User: The target is a DUF2218 domain-containing protein from Roseateles: MFTAQSHISTERADAFLFKLCKHFGRKVPVQFDASQGEVQFDAGLCRMQSQDGRLLFTCSATDRDSALMLTRIIDGHMAMLMKQPDLSLDWQWGSTDSPAAAGAFVPR

The starting nanobody, numbered sequentially, is: QVQLVESGGGLVQAGGSLRLSCAASGFTSRIVNMAWYRQAPGKEREWVAAIFVFSDSIKYADSVKGRFTISRDNAKNTVYLQMNSLKPEDTAVYYCYVRSLRHYWGQGTQVTVSA

Predicted complex (target, then binder):
Amino acid sequence: MFTAQSHISTERADAFLFKLCKHFGRKVPVQFDASQGEVQFDAGLCRMQSQDGRLLFTCSATDRDSALMLTRIIDGHMAMLMKQPDLSLDWQWGSTDSPAAAGAFVPR
Amino acid sequence: QVQLVESGGGLVQAGGSLRLSCAASGFTSRIVNMAWYRQAPGKEREWVAAIFVFSDSIKYADSVKGRFTISRDNAKNTVYLQMNSLKPEDTAVYYCYVRSLRHYWGQGTQVTVSA
């Protein structure tokens, strides 16, 4: 199981959570309320939590390429909401994953 | 080898139309989103339109809503920008952008709208 986490600090955390969940829910199963969301992608799972002016993300999948692609999907949609289509969040990978997950996972 | 090739720019009178194309090739991973940006002389590059492939969502900058249409040909990995009712303020170099595992930019195509 490969797991990546990220966050963004914003006063719009609740609004972004709602928009992301509505957006993804057009295509995949989503369950959410005012402060939490869960998106069931074909390739894995992404959870969102808004708390104290932060929007937290956790993406997980059974294989590395799927987990990495989930992070890119979140990056792309956050880029849309922030009107910076080339934006990428800073992702932290689980300590039990491959050595590449130690904060230098994404090759360029 | 990833390549983005823009075409379709040119000179057009105000009120006219142009269609930009961006042929994307060499991708080995899923495409997350595709977009058009533009940069006018002396201004910062600005977003114009985007397609988010996973969600089939399309977004436009306020300045082009109702006049521009972004579309995609999945079979050819080509993205288009149909620009109608063009105004002199639309004059800019238009850049194709693709997000996959990395960010990719095209070389740009000039659009000039004369009064």

Model: All structures and binding effects here are computed predictions, not measurements.

User: In the binder's CDR3, Ser100 grazes target Arg72 and Arg102 grazes target Pro107. If S100Q+R102Y were the only difference, would binding remain the same?

Model: No, it is predicted to decrease sharply, and no reliable pose emerges. Neither substitution can be blamed alone. The starting design remains the parent.

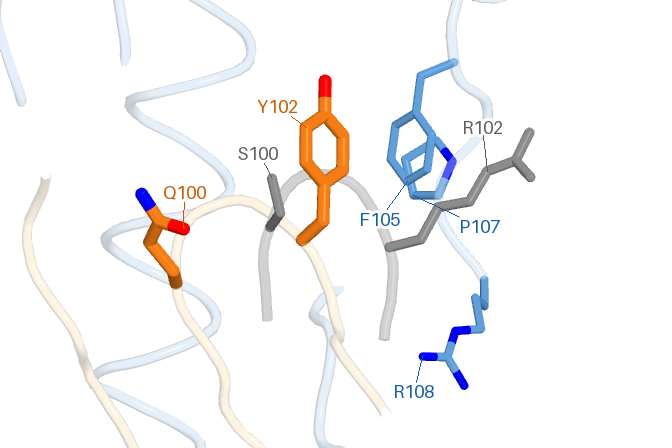
S100Q+R102Y near target Phe105, Pro107 and Arg108, with old side chains gray, new ones orange and target residues blue. Here and below, any dashes link polar atoms that lie close in one sampled model; only those that persist from model to model count as bonds in the text.

User: Binder Phe52, in CDR2, rests on target Gly76, His77 and Met80. Would F52Y+S100P bind weaker than the parent, or stronger?

Model: Much weaker, the predictions suggest, with uncertain placement. Proline may distort CDR3, though its effect is not isolated.

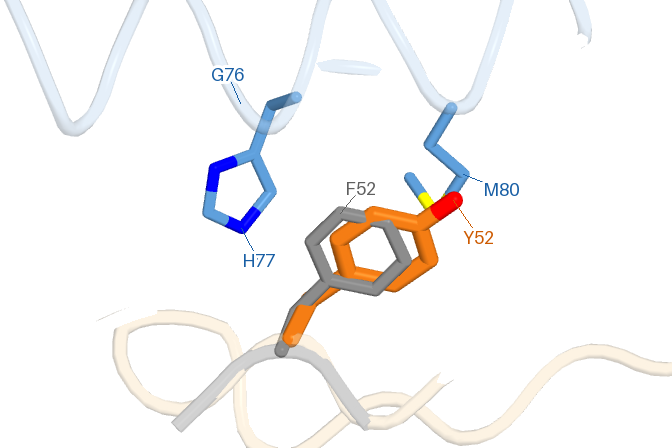
F52Y laid onto the parent's pose, beside target Gly76, His77 and Met80.

User: Classify the effect of F52Y+R102Y, at those same binder positions, as increased, decreased or unchanged binding.

Model: Increased, by prediction, making this the parent. Tyr52 covers target Gly76, Ala79 and Met80, while Tyr102 only brushes Arg72. Both appear in the earlier losing pairs, which casts suspicion on changing Ser100.

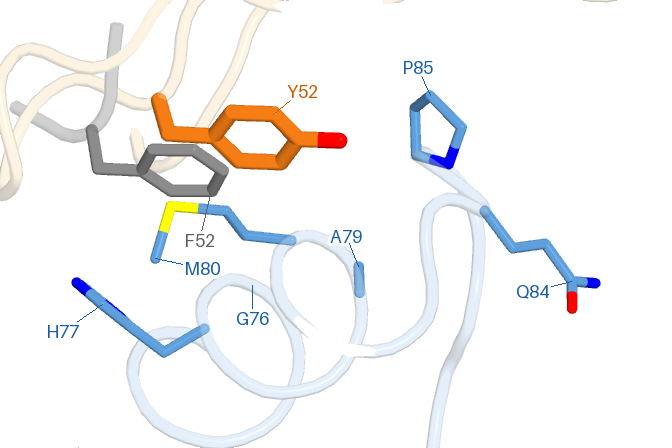
F52Y beside target Gly76, His77, Ala79 and Met80.

User: Binder Ser55, in CDR2, touches target His23. Would S55F make a stronger or weaker candidate?

Model: Stronger, according to the model, and it is carried forward. Phe55 keeps His23 and reaches target Phe24, His77 and Met80. The ring probably buries an aromatic and hydrophobic patch that serine is too small to cover.

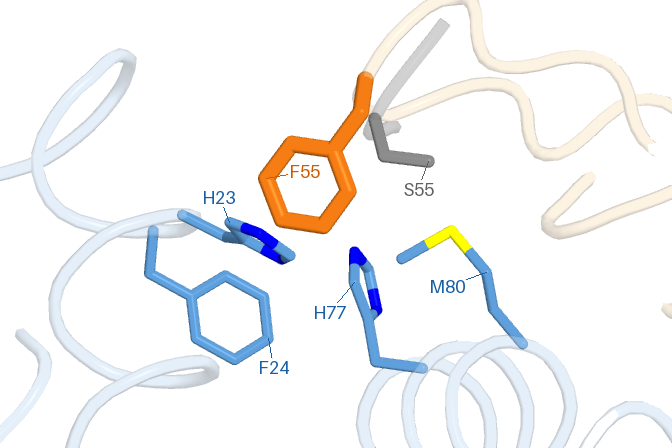
S55F among target His23, Phe24, His77 and Met80.

User: Neighbouring binder Asp56 lightly touches target Lys27. What verdict would you give D56G?

Model: Neutral; predicted binding is flat, so Asp56 stays. Glycine makes no lasting contact, suggesting that this charge pairing contributes little.

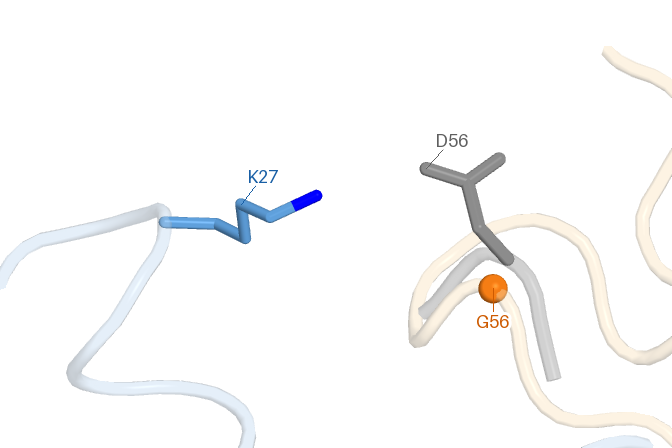
D56G near target Lys27.

User: Binder Tyr102 skims target Leu68 and Arg72. With only the reversion Y102R, would binding remain the same?

Model: Yes, the prediction is about the same, and Tyr102 stays. Arginine has no steady partner, and binder Trp105 leaves target Asp86. This suggests that F52Y supplies most of their joint gain.

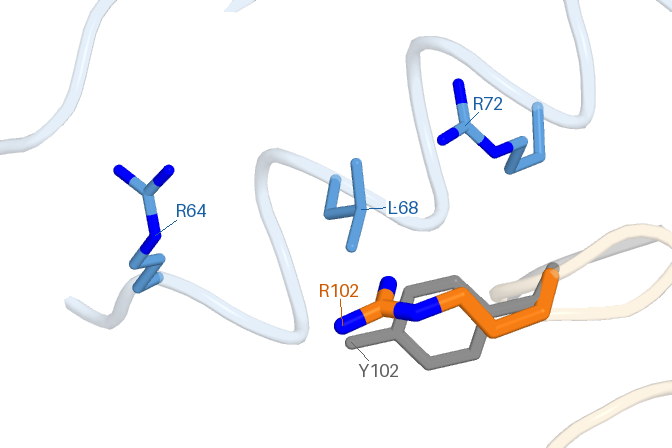
Y102R near target Arg64, Leu68 and Arg72.

User: Binder Ser29, in CDR1, grazes target Met69. Would S29T bind weaker or stronger?

Model: Probably neither; the predictions are roughly equal. Threonine also only grazes Met69, so its extra methyl presumably buries little. The backbone of binder Phe54 gains a hydrogen bond to target Lys27, but the parent stands.

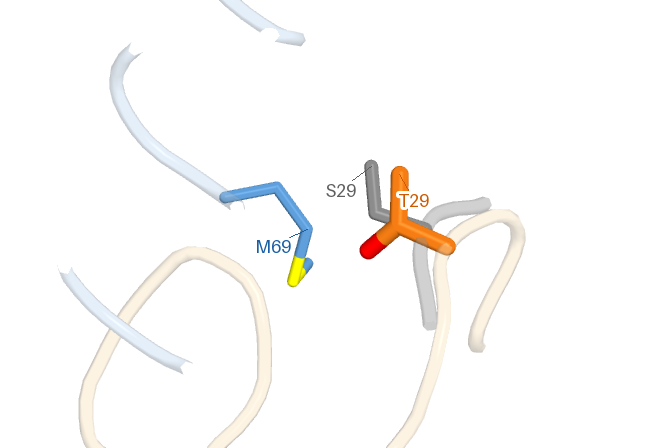
S29T near target Met69.

User: Binder Arg99, in CDR3, lies against target Arg72, Asp75 and Gly76, hydrogen-bonding to Ser88 and the backbone of Pro85 and Leu87. How would you classify R99Y?

Model: Essentially unchanged, as modelled, so Arg99 stays. Tyrosine hydrogen-bonds to target Arg72 and Asp75 and touches Ser88, apparently trading one polar network for another. Binder Phe54 also shifts from target Phe24 and Lys27 toward Ile73.

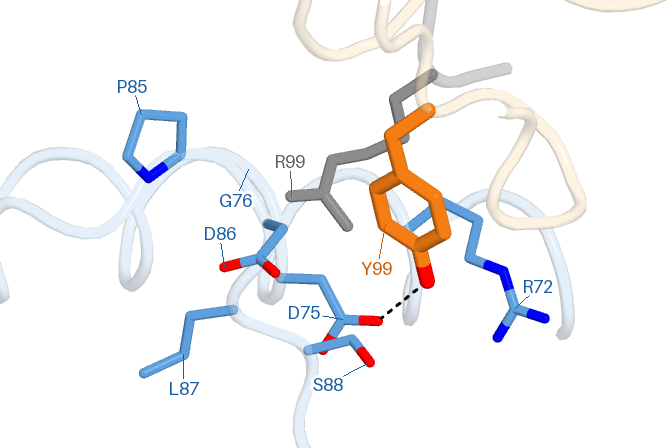
R99Y among target Arg72, Asp75, Gly76 and the Pro85–Ser88 loop.

User: Binder Tyr97, in CDR3, leans on target Asp86. Would Y97H make a stronger or weaker candidate?

Model: Stronger, the predictions indicate, and it becomes the parent. His97 itself has no steady target contact. Binder Asn33, Ala35 and Tyr37 release target Pro85, while binder Arg30 gains a salt bridge to Asp42, Tyr52 settles on Gly76, and the Val53 backbone hydrogen-bonds to Lys27. The smaller ring may let the nanobody reseat itself.

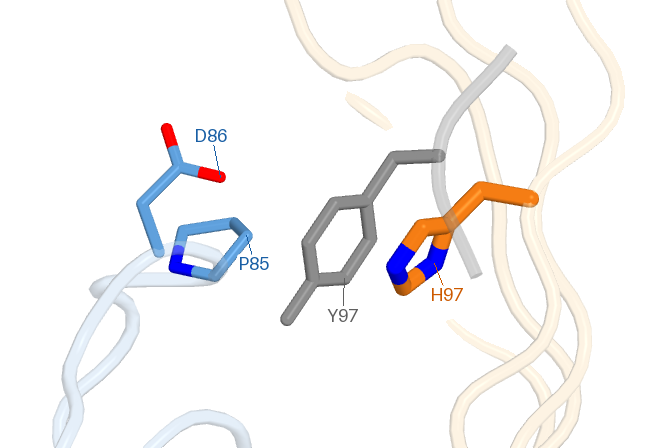
Y97H near target Pro85 and Asp86.

User: Binder Arg99 now rests on target Gly76, and Ser100 brushes target Met69 and Arg72. What is your verdict on R99S+S100K?

Model: Unfavourable; predicted binding falls steeply, without a dependable pose. Shortening residue 99 or placing lysine near target Arg72 could each be responsible.

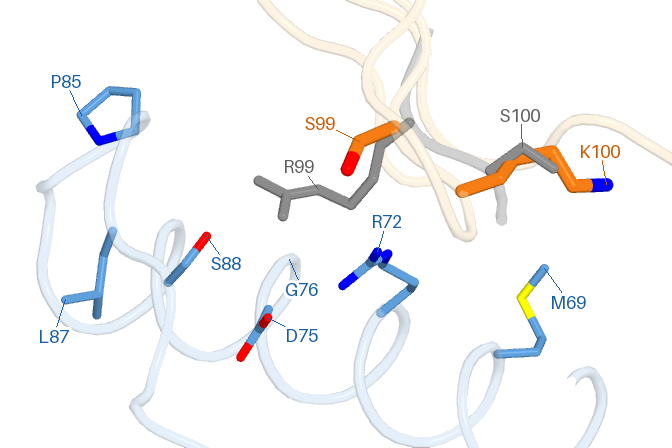
R99S+S100K laid onto the parent's pose, near target Met69, Arg72, Asp75 and Gly76.

User: Binder Leu101, in CDR3, contacts target Asp65, Leu68 and Met69, and its backbone hydrogen-bonds to Arg72. With L101N alone, would binding remain the same?

Model: No, a large decrease is predicted, and the pose becomes uncertain. Asparagine is similar in size but polar, so it probably suits the greasy Leu68 and Met69 surface poorly.

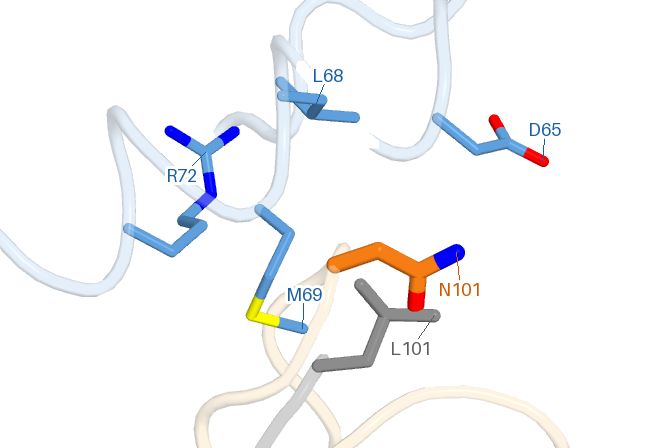
L101N near target Asp65, Leu68, Met69 and Arg72.

User: Returning to binder Arg99, against target Gly76, would R99T bind weaker or stronger?

Model: Far weaker, by prediction. Threonine merely skims target Arg72. Binder Val32 gains target Met69, but the Arg30 salt bridge, the Val53 hydrogen bond and Phe54's contact with target His77 disappear. A short side chain may fail to brace this arrangement.

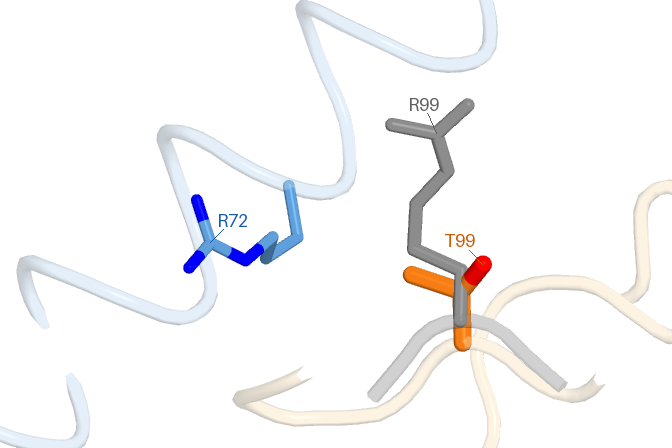
R99T near target Arg72, with the old binder laid onto the new pose.

User: Binder Val32, in CDR1, touches target Arg72 and Ile73, while Phe55 sits among target Leu20, His23, Phe24, His77 and Met80. How would you classify V32G+F55T?

Model: Greatly decreased, as computed, with no trustworthy pose. Both substitutions remove hydrophobic bulk, a plausible cause, though their shares cannot be separated.

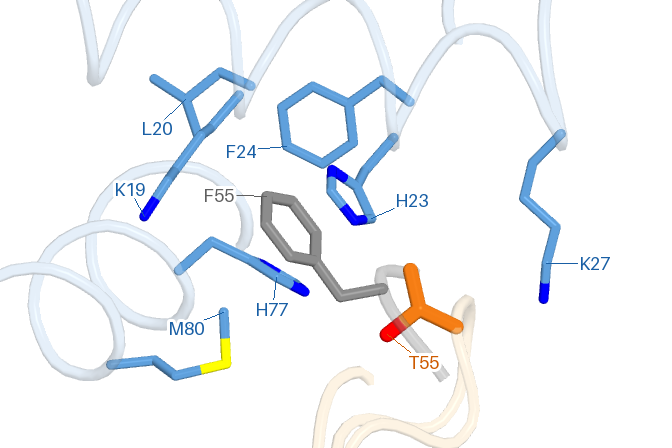
F55T laid onto the parent's pose, near target Leu20, His23, Phe24, His77 and Met80.

User: With binder Phe55 in that patch and Ser100 brushing target Met69 and Arg72, would F55Y+S100R make a stronger or weaker candidate?

Model: Much weaker, the model suggests, and it cannot be placed reliably. The hydroxyl might crowd the patch, or arginine might repel target Arg72; neither is tested alone.

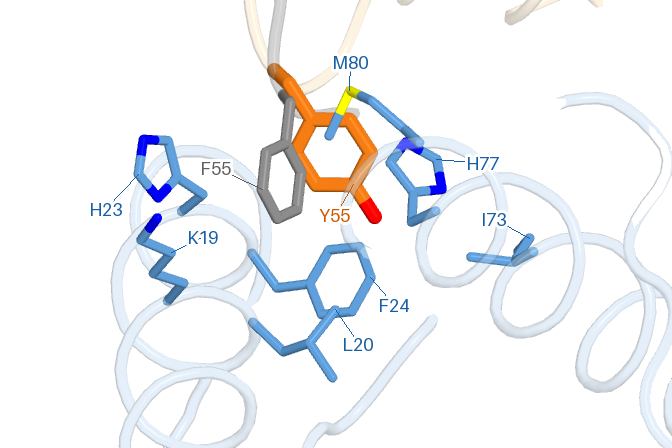
F55Y laid onto the parent's pose, near target Leu20, His23, Phe24, His77 and Met80.

User: What verdict would you give R99F, again replacing the binder arginine against target Gly76?

Model: Unfavourable; predicted binding drops heavily and the pose is unresolved. Unlike arginine and tyrosine, phenylalanine lacks a polar tip, which may matter near target Asp75. However, tyrosine is tried only before Y97H, so the comparison is imperfect.

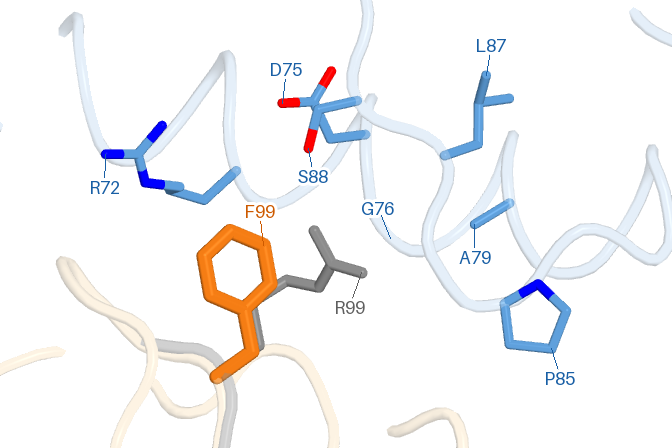
R99F laid onto the parent's pose, near target Arg72, Asp75, Gly76 and Ser88.

User: Binder Tyr52 covers target Gly76 and Met80. With Y52V alone, would binding remain the same?

Model: No, it is expected to decrease substantially. Valine touches target His77 and Met80 but leaves Gly76. Despite new contacts from binder Arg30, Asn33 and Ala50, Phe54 loses target Ile73 and His77, and Val53 loses its hydrogen bond. A flat ring probably fits better over the helix surface that glycine leaves open.

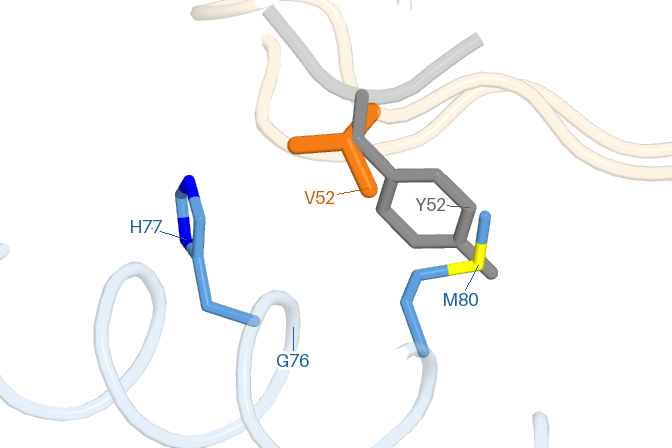
Y52V beside target Gly76, His77 and Met80.

User: Binder Tyr102 lightly touches target Leu68 and Arg72. Would Y102V bind weaker or stronger?

Model: Much weaker, by prediction. Valine makes no steady contact, but neither does the tolerated arginine, so contacts do not explain this. Valine's branching near the backbone might alter the loop's shape.

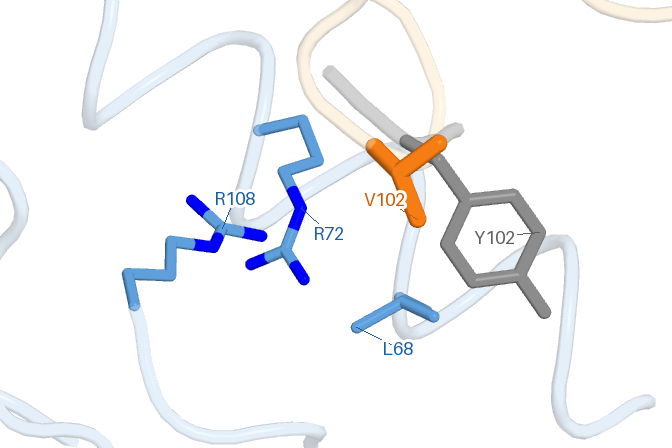
Y102V near target Leu68, Arg72 and Arg108.

User: Binder Val53, in CDR2, hydrogen-bonds through its backbone to target Lys27. How would you classify V53I?

Model: About unchanged in the predictions, so Val53 stays. Isoleucine keeps that bond, and its extra carbon apparently finds nothing to touch.

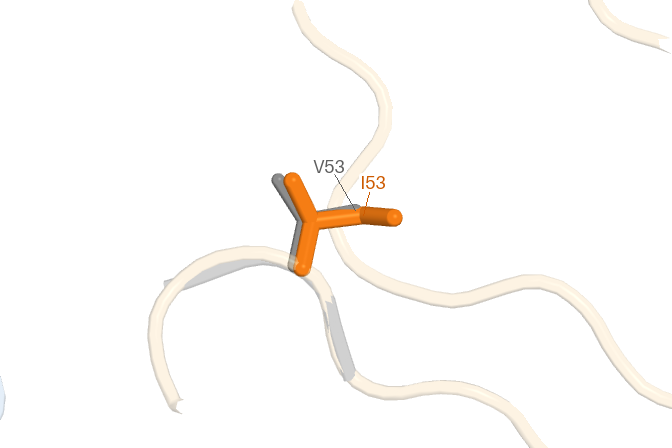
V53I, with no target residue close enough to be drawn.

User: Which design is best overall, and what does this target want?

Model: The best carries F52Y+S55F+Y97H+R102Y and is predicted to bind far better than the start, with a confidently modelled interface: QVQLVESGGGLVQAGGSLRLSCAASGFTSRIVNMAWYRQAPGKEREWVAAIYVFFDSIKYADSVKGRFTISRDNAKNTVYLQMNSLKPEDTAVYYCHVRSLYHYWGQGTQVTVSA

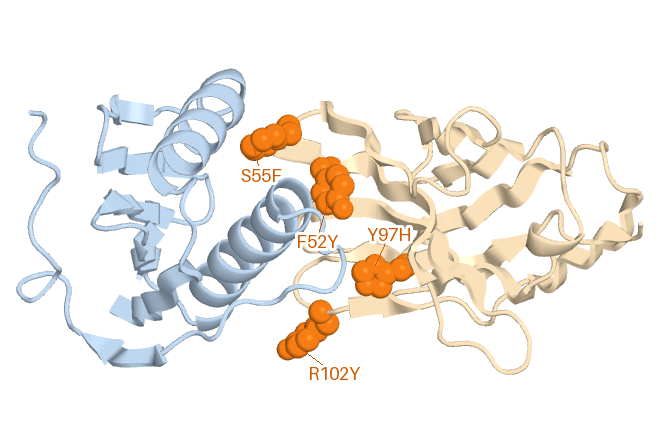
The final complex, with the target pale blue, the binder pale orange and side chains differing from the start as orange spheres.

The predictions favour an aromatic CDR2 against the target's helices: Tyr52 over Gly76 and Met80, Phe54 against Phe24, Phe41, Ile73 and His77, and Phe55 among Leu20, His23, Phe24, His77 and Met80. They also favour hydrophobic binder Leu101 against target Leu68 and Met69, a long, polar-tipped residue at binder position 99, and histidine over tyrosine at 97. Binder Val32 on target Ile73 and the salt bridge from binder Arg30 to target Asp42 complement these contacts, while positions 29, 53 and 56 tolerate the changes tried.

The predictions argue against valine at 52 or 102, asparagine at 101, and threonine or phenylalanine at 99. They also favour keeping Ser100: every candidate replacing it fares much worse, although always alongside another substitution.